Client: The site on this target poses a mixed chemical problem. An aromatic, greasy strand surface lies beside a helix carrying both positive and negative charges, with polar loops at the edge. A binder has to cover the grease without stranding charge. The target is a DUF3293 domain-containing protein from Polynucleobacter, and the binder is a nanobody. Every structure here is computed, and every verdict on binding is read from a predicted interface; nothing has been measured. Numbering runs sequentially along each chain.

Target sequence: MNFQRIYQKAHYSVLVPSVSGQDIELGFRIDESNQQIEELLTKHQRSTACFITASNPNGQRIDEQKNEARMKELETFIQEKQLPYYFGQGGDPKGAWIEKSLLVVGIELGDADQLARHFEQNAIVWLQRGLAPALRWYI

Starting nanobody: QVQLQESGGGLVQAGGSLRLSCAASGSISSSHHMTWYRQAPGKQREWVATMFGGDDTDYASSVEGRFTLSRDNAKNTVYLQMNSLKPEDTAVYYCNLRSFSGSYWGQGTQVTVSS

Backbone model:
């Protein structure tokens, strides 16, 4: 399976509350600069974020109850670090697959790497102020 | 399914205080955010404050310093303590719960601040 091609072409999105009371879907893609990402980082006064899932370790589908338990463990870590996070998903543009994910604002790179390895993820999306979204690989 | 029940609204004089409650019931995901919005007559609904997972909070600039979020996890309830109320705070206040499974709204509670 060519994960690099799959993840590079994926669509990533998060739901962000807006001042108008409607959720804004913040969509982004790898290597495409995104002003909404810049605005979100500025709102939290942070320079970094990661887009990460605990679901489907090694890129292999597992049953949904196991994925729910893994996502709960991820959220517990983020909550213990008191980091803001948003609900999101990554997926195929044509809908062949969709994976629940979190956008975690202000996480340190070392912590993001530790989480990705712990949950056996092939990659995360790393977000930095002034840079386009980038894949960070662990395989 | 999630149901939300707001309470604690009422009539209060400018400078007074109210505490709103939003009690959640049903199939509540552990991964959720609780948000307060408000809508004055003839105006668009506006965001007031969000309680993220954990203790992290965020406030609209118009209420920061006057309104405080808190919660009671045992009761699945978020509170909005509103101090130093102004006539412009008059609105119907709605709570919203957001999770991976969707977004749920309460029916609203009226807050009226008289001068």
């Amino acid at each position: 399976m060519n994960f690099q091609r799959i993840y590079q072409k994926a669509h990533y999105s998060v739901l962000v509350p807006s001042v108008s009371g409607q959720d804004i879907e913040l969509g982004f893609r790898i290597d495409e600069s995104n002003q909404q990402i810049e605005e979100l980082l500025t709102k939290h006064q942070r320079s970094t974020a990661c887009f990460i899932t605990a679901s489907n370790p090694n890129g292999q589908r597992i049953d949904e109850q196991k994925n729910e338990a893994r996502m709960k463990e991820l959220e517990t870590f983020i909550q213990e670090k008191q980091l803001p996070y948003y609900f999101g998903q990554g997926g195929d543009p044509k809908g062949a697959w969709i994976e629940k994910s979190l956008l975690v604002v202000g996480i340190e790179l070392g912590d993001a790497d530790q989480l990705a390895r712990h949950f056996e993820q092939n990659a995360i999306v790393w977000l930095q102020r002034g840079l386009a979204p980038a894949l960070r690989w662990y395989i | 399914q999630v149901q939300l029940q707001e309470s604690g609204g009422g009539l209060v004089q400018a400078g007074g205080s109210l505490r709103l409650s939003c009690a959640a019931s049903g199939s509540i995901s552990s991964s959720h955010h609780m948000t307060w919005y408000r809508q004055a007559p003839g105006k668009q609904r506006e965001w007031v404050a969000t309680m993220f997972g954990g203790d992290d909070t965020d406030y609209a600039s118009s209420v920061e310093g006057r309104f405080t979020l808190s919660r009671d996890n045992a009761k699945n309830t978020v509170y909005l303590q509103m101090n130093s109320l102004k006539p412009e705070d008059t609105a119907v206040y709605y709570c919203n719960l957001r999770s991976f499974s969707g977004s749920y709204w309460g029916q609203g509670t009226q807050v009226t601040v008289s001068s």

Client: I begin with Ser30Gly, in CDR1, the binder's first binding loop. Does this change make the nanobody stick better to the target?

Consultant: No, predicted binding gets worse, so the starting design remains the incumbent. Neither version settles into a dependable modelled pose, with serine or with glycine at 30. There are no trustworthy contacts to compare, and the structures leave the drop unexplained.

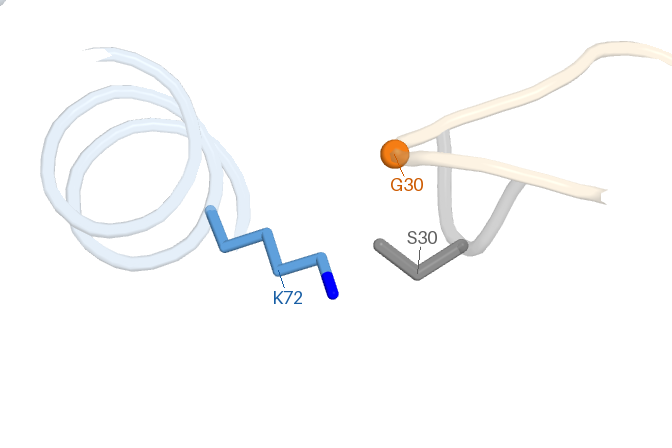
Ser30Gly in close-up, with the old side chain in gray, the new one in orange and target residue Lys72 in blue. Here and below, any dashes link polar atoms that lie close in one sampled model; the text counts only contacts that most of the models share.

Client: The next trial keeps Ser30Gly and adds His33Ile, also in CDR1. If both were adopted, would they be worth keeping for binding?

Consultant: Yes, predicted binding improves greatly with them, and the pair becomes the incumbent. A confident pose now appears. The backbone of Gly30 hydrogen-bonds to the target's Gln79 and Tyr85, while Ile33 lies against its Phe87. Ser30Gly alone did worse than the start, so adding Ile33 to it makes the difference; Ile33 without Gly30 is untested. My inference is that a greasy side chain suits Phe87 better than the more polar histidine.

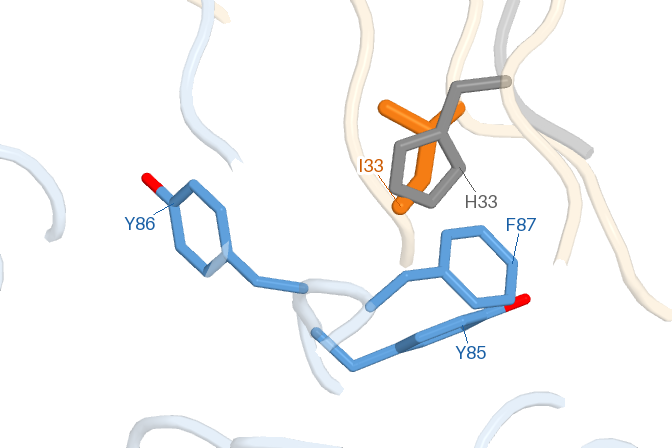
His33Ile in close-up, with target residues Tyr85, Tyr86 and Phe87.

Client: Now Asp56Trp in CDR2, the second binding loop. Would you classify it as affinity-enhancing, affinity-reducing or neutral?

Consultant: Affinity-reducing by prediction, and by a wide margin, so the incumbent stays. Asp56 hydrogen-bonds to the target's His44, forms a salt bridge with its Arg46 and rests on Pro84. With tryptophan, the confident pose disappears. Tryptophan lacks the charge and is far larger; I suspect its bulk, though without a pose that remains an inference.

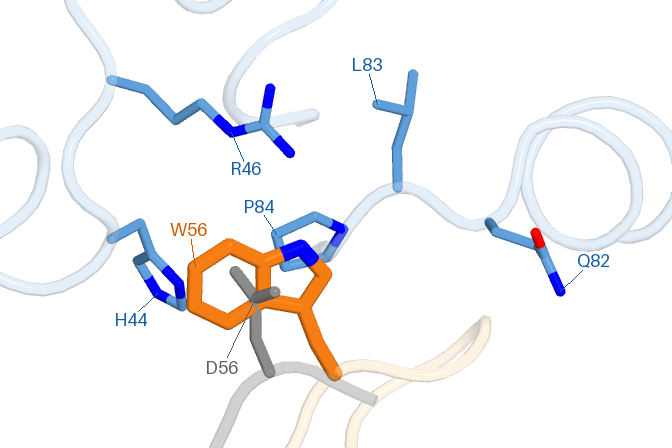
Asp56Trp in close-up, with target residues His44, Arg46, Gln82, Leu83 and Pro84.

Client: Next, Phe52Leu in CDR2 together with Ser99Gly in CDR3, the third loop. Does this variant retain, exceed or fall short of the incumbent's binding?

Consultant: It falls far short of it in the prediction, and the incumbent is unchanged. Phe52 covers the target's His44, Pro84 and Tyr86, whereas Ser99 only grazes Phe87. The variant has no reliable pose. Leucine is smaller and not aromatic, so it probably covers this surface less well, but the trial cannot separate the two changes.

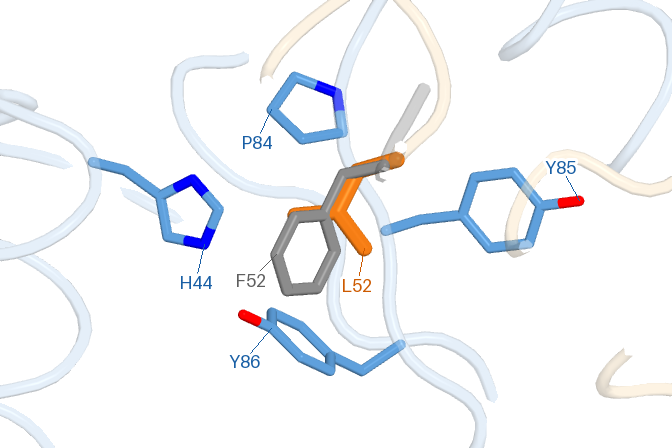
Phe52Leu in close-up, with target residues His44, Pro84, Tyr85 and Tyr86.

Client: Take Gly54Leu in CDR2 with Arg98Gly in CDR3. Does the pair help the nanobody hold the target?

Consultant: No, predicted binding becomes much worse, and the incumbent stands. Gly54 makes only slight contact with the target's Gln82 and Leu83. Arg98 does more: it forms a salt bridge with Asp23 and lies along Leu15 and Phe87. Glycine has no side chain to do either job, which may explain part of the loss. Leu54 could contribute too, and the modelled pose is no longer dependable.

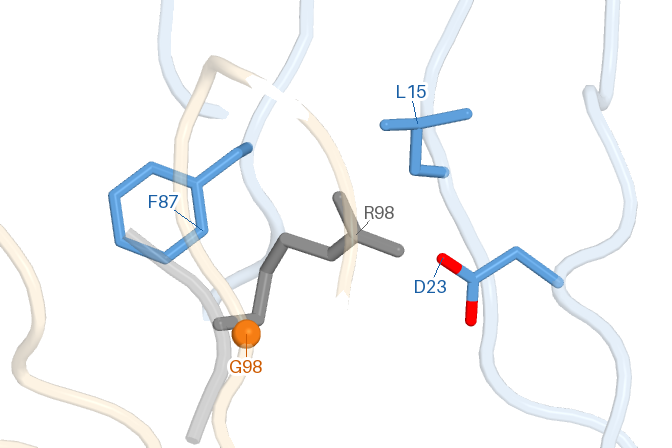
Arg98Gly in close-up, with target residues Leu15, Asp23 and Phe87.

Client: Suppose Arg98Val and Phe100Glu, both in CDR3, were adopted. Would they be worth keeping?

Consultant: No, predicted binding declines sharply with them, so neither is carried forward. The incumbent's Arg98 pairs with the target's Asp23, and valine cannot. Phe100 sits among Met71, Glu75, Phe87, Lys100, Ser101 and Leu102. Glutamate would put a charge where the ring meets greasy neighbours, a plausible mismatch. The two effects cannot be untangled, and no confident pose survives.

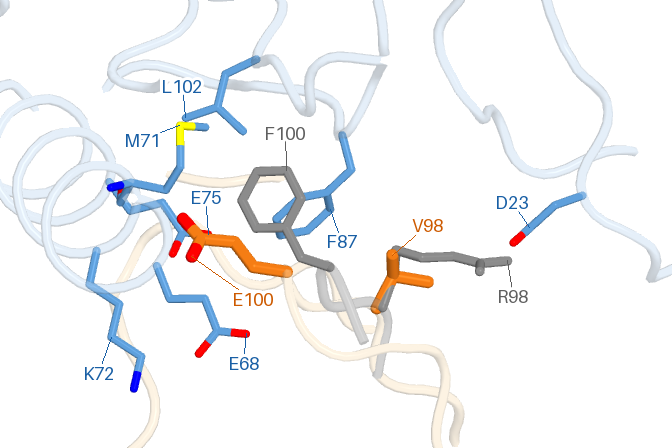
Arg98Val and Phe100Glu laid onto the earlier design's pose, with target residues Asp23, Glu68, Met71, Lys72, Glu75, Phe87 and Leu102.

Client: Asp56Trp returns, this time with Phe100Tyr in CDR3. Enhancing, reducing or neutral?

Consultant: Affinity-reducing, again by a large predicted margin; the incumbent holds. Trp56 replaces the aspartate that engages the target's His44, Arg46 and Pro84, and that change already fares much worse alone. Tyr100 keeps the aromatic ring and adds a hydroxyl, but its own effect is hidden here. With the pose lost, the trial says little about tyrosine at 100.

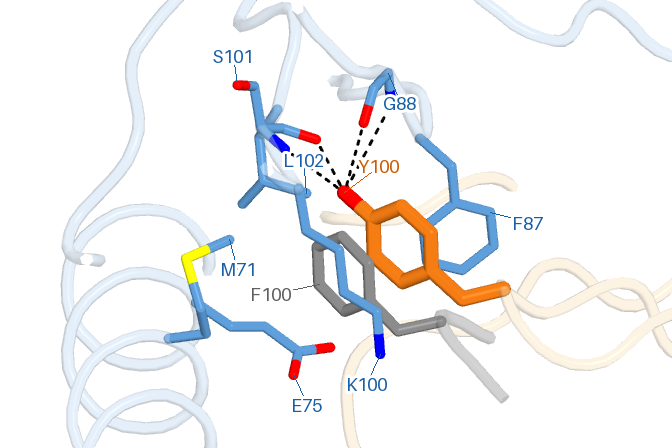
Phe100Tyr in close-up, with target residues Met71, Glu75, Phe87, Gly88, Lys100, Ser101 and Leu102.

Client: Ser29Glu is a single change in CDR1. Does it retain, exceed or fall short of the incumbent's binding?

Consultant: It is predicted to fall far short, and the incumbent is kept. Ser29 has no steady contact with the target in the incumbent, so no obvious interaction is being removed. Glutamate brings a negative charge and more length, and the confident pose goes. The contacts do not explain why the penalty is so large.

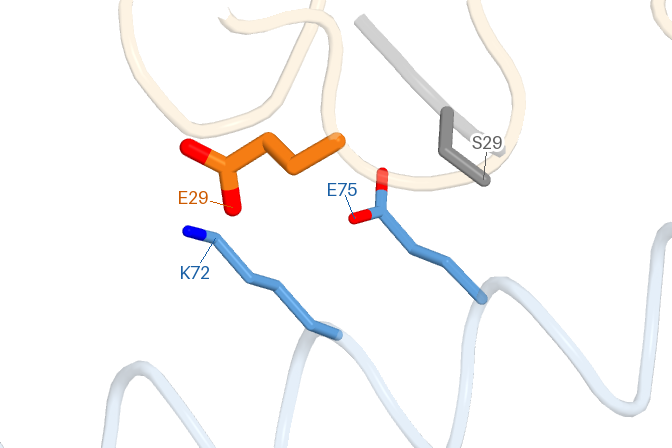
Ser29Glu laid onto the earlier design's pose, with target residues Lys72 and Glu75.

Client: Back to position 56 in CDR2, now with Asp56Val. Does it make the binder stick better?

Consultant: Yes, predicted binding improves clearly, and Asp56Val joins the incumbent. The links to the target's His44 and Arg46 go, but Val56 keeps Pro84 and adds packing on Gln82 and Leu83. Phe52 also gains contact with Tyr85. There are costs elsewhere: Arg45 loses a hydrogen bond to Gly21's backbone, Trp47 leaves Val19 and Asp58 leaves Lys43. A small greasy side chain seems to suit Leu83 and Pro84, where the much larger tryptophan did not.

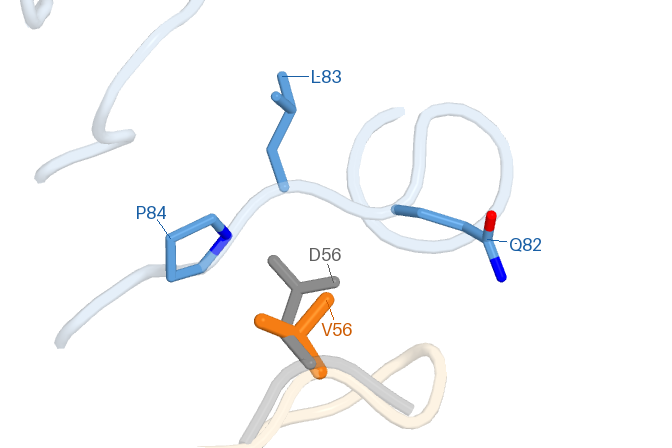
Asp56Val, with the old binder laid onto the new pose and target residues Gln82, Leu83 and Pro84.

Client: Gly53Leu, also in CDR2, comes next. Would it be worth keeping for binding?

Consultant: No, predicted binding falls steeply with it, and the incumbent stays. Gly53 just brushes the target's Gln79 and Tyr85, while Leu53 packs properly against both. The added contact therefore does not explain the result. One inference is that the larger side chain crowds a close approach, at a cost the contacts do not show.

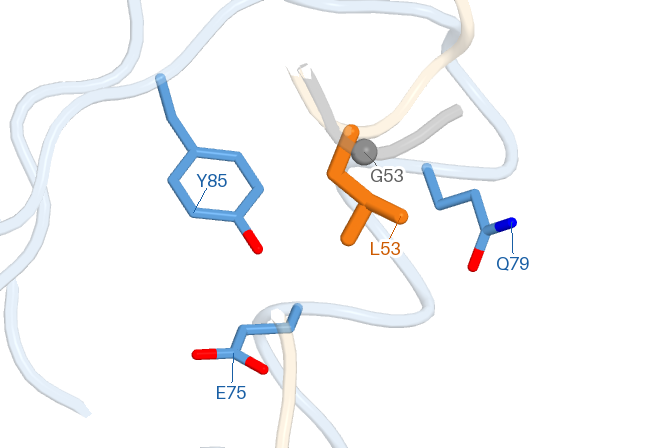
Gly53Leu in close-up, with target residues Glu75, Gln79 and Tyr85.

Client: How would you classify Phe52Met combined with Gly53Asn, neighbours in CDR2?

Consultant: Affinity-reducing by prediction, and strongly so; the incumbent is retained. Met52 still covers the target's Pro84, Tyr85 and Tyr86 but loses His44. Asn53 packs on Gln79 and Tyr85, and its side chain hydrogen-bonds to Leu83's backbone. Trp47, Asp58 and Arg98 gain packing on Val19, Lys43 and Asp23. Against that, Ser31 loses its hydrogen bond to Glu75, and Val56 its contact with Gln82. The gains make the contacts a poor guide. Crowding at 53 may again be involved, but Met52 is an equally open suspect.

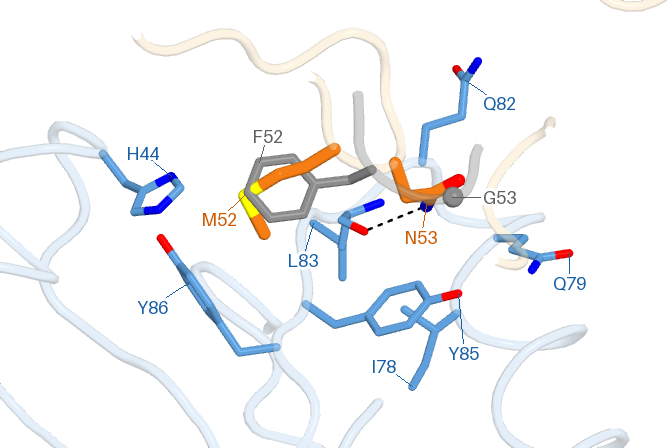
Phe52Met and Gly53Asn in close-up, with target residues His44, Ile78, Gln79, Gln82, Leu83, Tyr85 and Tyr86.

Client: Now Ser31Leu in CDR1 with Asp55Val in CDR2. Does the variant retain, exceed or fall short of the incumbent's binding?

Consultant: It exceeds it by a large predicted margin, and both changes enter the incumbent. Ser31 offers one hydrogen bond to the target's Glu75. Leu31 keeps a bond to Glu75 through its backbone, and its side chain spreads over Glu75, Ile78, Gln79, Tyr85, Phe87 and Leu102. Asp55 has no steady contact, while Val55 packs on Gln82. Nearby, His32's backbone bonds to Tyr85, Ile33 also reaches Tyr85, and Tyr37 meets Ser20; Arg98 gives up Leu15. Greasy cover over a largely greasy patch is the likely benefit, though the trial does not apportion it between the changes.

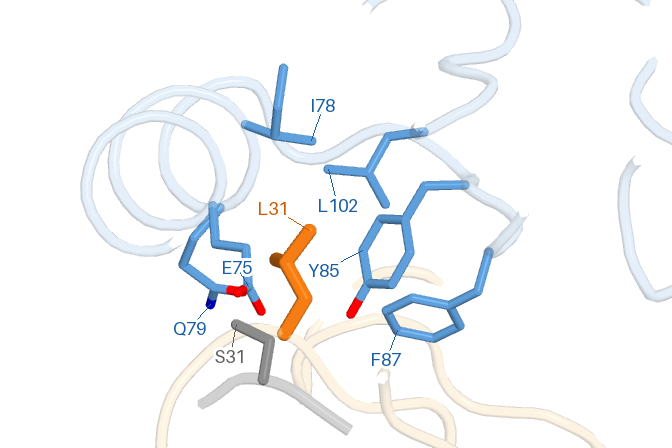
Ser31Leu in close-up, with target residues Glu75, Ile78, Gln79, Tyr85, Phe87 and Leu102.

Client: Arg98Leu tests the CDR3 arginine by itself. Does it improve the hold on the target?

Consultant: No, predicted binding is worse, plainly though not drastically, so Arg98 stays in the incumbent. Leu98 still packs on the target's Phe87 but cannot form the salt bridge with Asp23. Further contacts go as well: Tyr37 with Ser20, Arg45 with Ser20's backbone, and Trp105 with Gly21. Losing the charge opposite Asp23 is the simplest inferred reason.

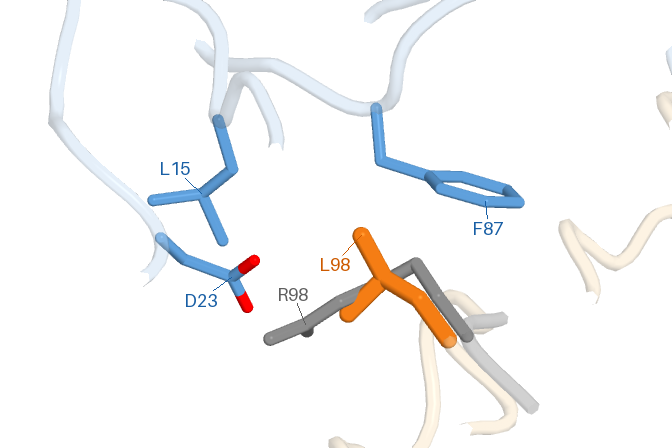
Arg98Leu in close-up, with target residues Leu15, Asp23 and Phe87.

Client: If Ile33Met in CDR1 and Phe52Leu in CDR2 were adopted together, would binding benefit?

Consultant: No, it declines markedly in the prediction, and the incumbent is unchanged. Ile33 touches the target's Tyr85 and Phe87, but Met33 keeps only Phe87. Phe52 spans His44, Pro84, Tyr85 and Tyr86, but Leu52 keeps only Pro84. Tyr37 and Arg45 lose their contacts with Ser20, and Gly53 its backbone hydrogen bond to Gln79. Reduced cover over the tyrosines probably matters, with the blame shared in unknown proportion.

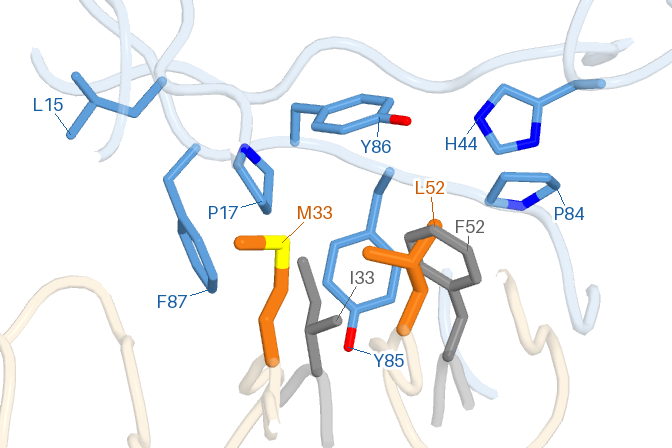
Ile33Met and Phe52Leu in close-up, with target residues Leu15, Pro17, His44, Pro84, Tyr85, Tyr86 and Phe87.

Client: And Phe52Leu with Phe100Arg, one in CDR2 and one in CDR3: enhancing, reducing or neutral?

Consultant: Affinity-reducing, with a large predicted loss, so the incumbent stands. Phe52 and Phe100 are both broad aromatic contacts, the first over the target's His44, Pro84, Tyr85 and Tyr86, the second over Met71, Glu75, Phe87, Lys100, Ser101 and Leu102. Neither replacement has a dependable pose. Arginine's charge is probably a poor substitute for a ring beside Met71, Phe87 and Leu102, but Leu52 may share the blame.

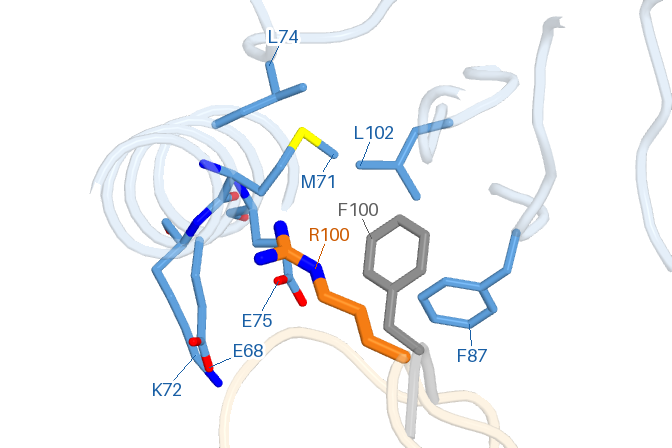
Phe100Arg laid onto the earlier design's pose, with target residues Glu68, Met71, Lys72, Leu74, Glu75, Phe87 and Leu102.

Client: Which design stands as the overall best?

Consultant: The incumbent carrying Ser30Gly, Ser31Leu, His33Ile, Asp55Val and Asp56Val. It is predicted to bind far better than the start, through a confident modelled interface.

Final nanobody: QVQLQESGGGLVQAGGSLRLSCAASGSISGLHIMTWYRQAPGKQREWVATMFGGVVTDYASSVEGRFTLSRDNAKNTVYLQMNSLKPEDTAVYYCNLRSFSGSYWGQGTQVTVSS

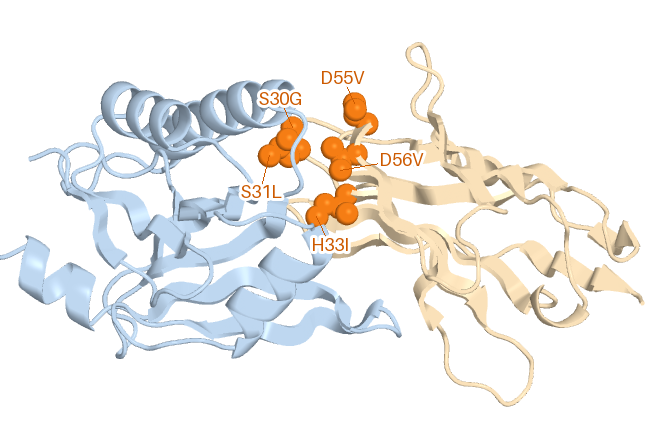
The whole final complex, with the target in pale blue, the binder in pale orange and the side chains that differ from the start as orange spheres.

Client: So what does this target want from a binder?

Consultant: The predictions favor greasy side chains facing the aromatic strand. In CDR1, that means isoleucine at 33 against Tyr85 and Phe87, and leucine at 31 reaching from Glu75 to Leu102. Leu31 arrived with Val55, so its share of the gain is uncertain.

In CDR2, they favor a small greasy residue at 56, beside Leu83 and Pro84; valine does well there and tryptophan badly. Phenylalanine at 52 looks valuable, since every variant replacing it does much worse, but each carried a second change. Glycine is the safer choice at 53: leucine fails there alone, and asparagine fails alongside Met52.

In CDR3, keep arginine at 98 to answer Asp23; leucine alone costs binding, and glycine and valine fail in pairs. Keep phenylalanine at 100, where glutamate and arginine appear only in failing pairs and tyrosine remains unjudged.

Avoid glutamate at 29, even though the contacts do not say why. More generally, added contact is no guarantee of better predicted binding, as Leu53 shows.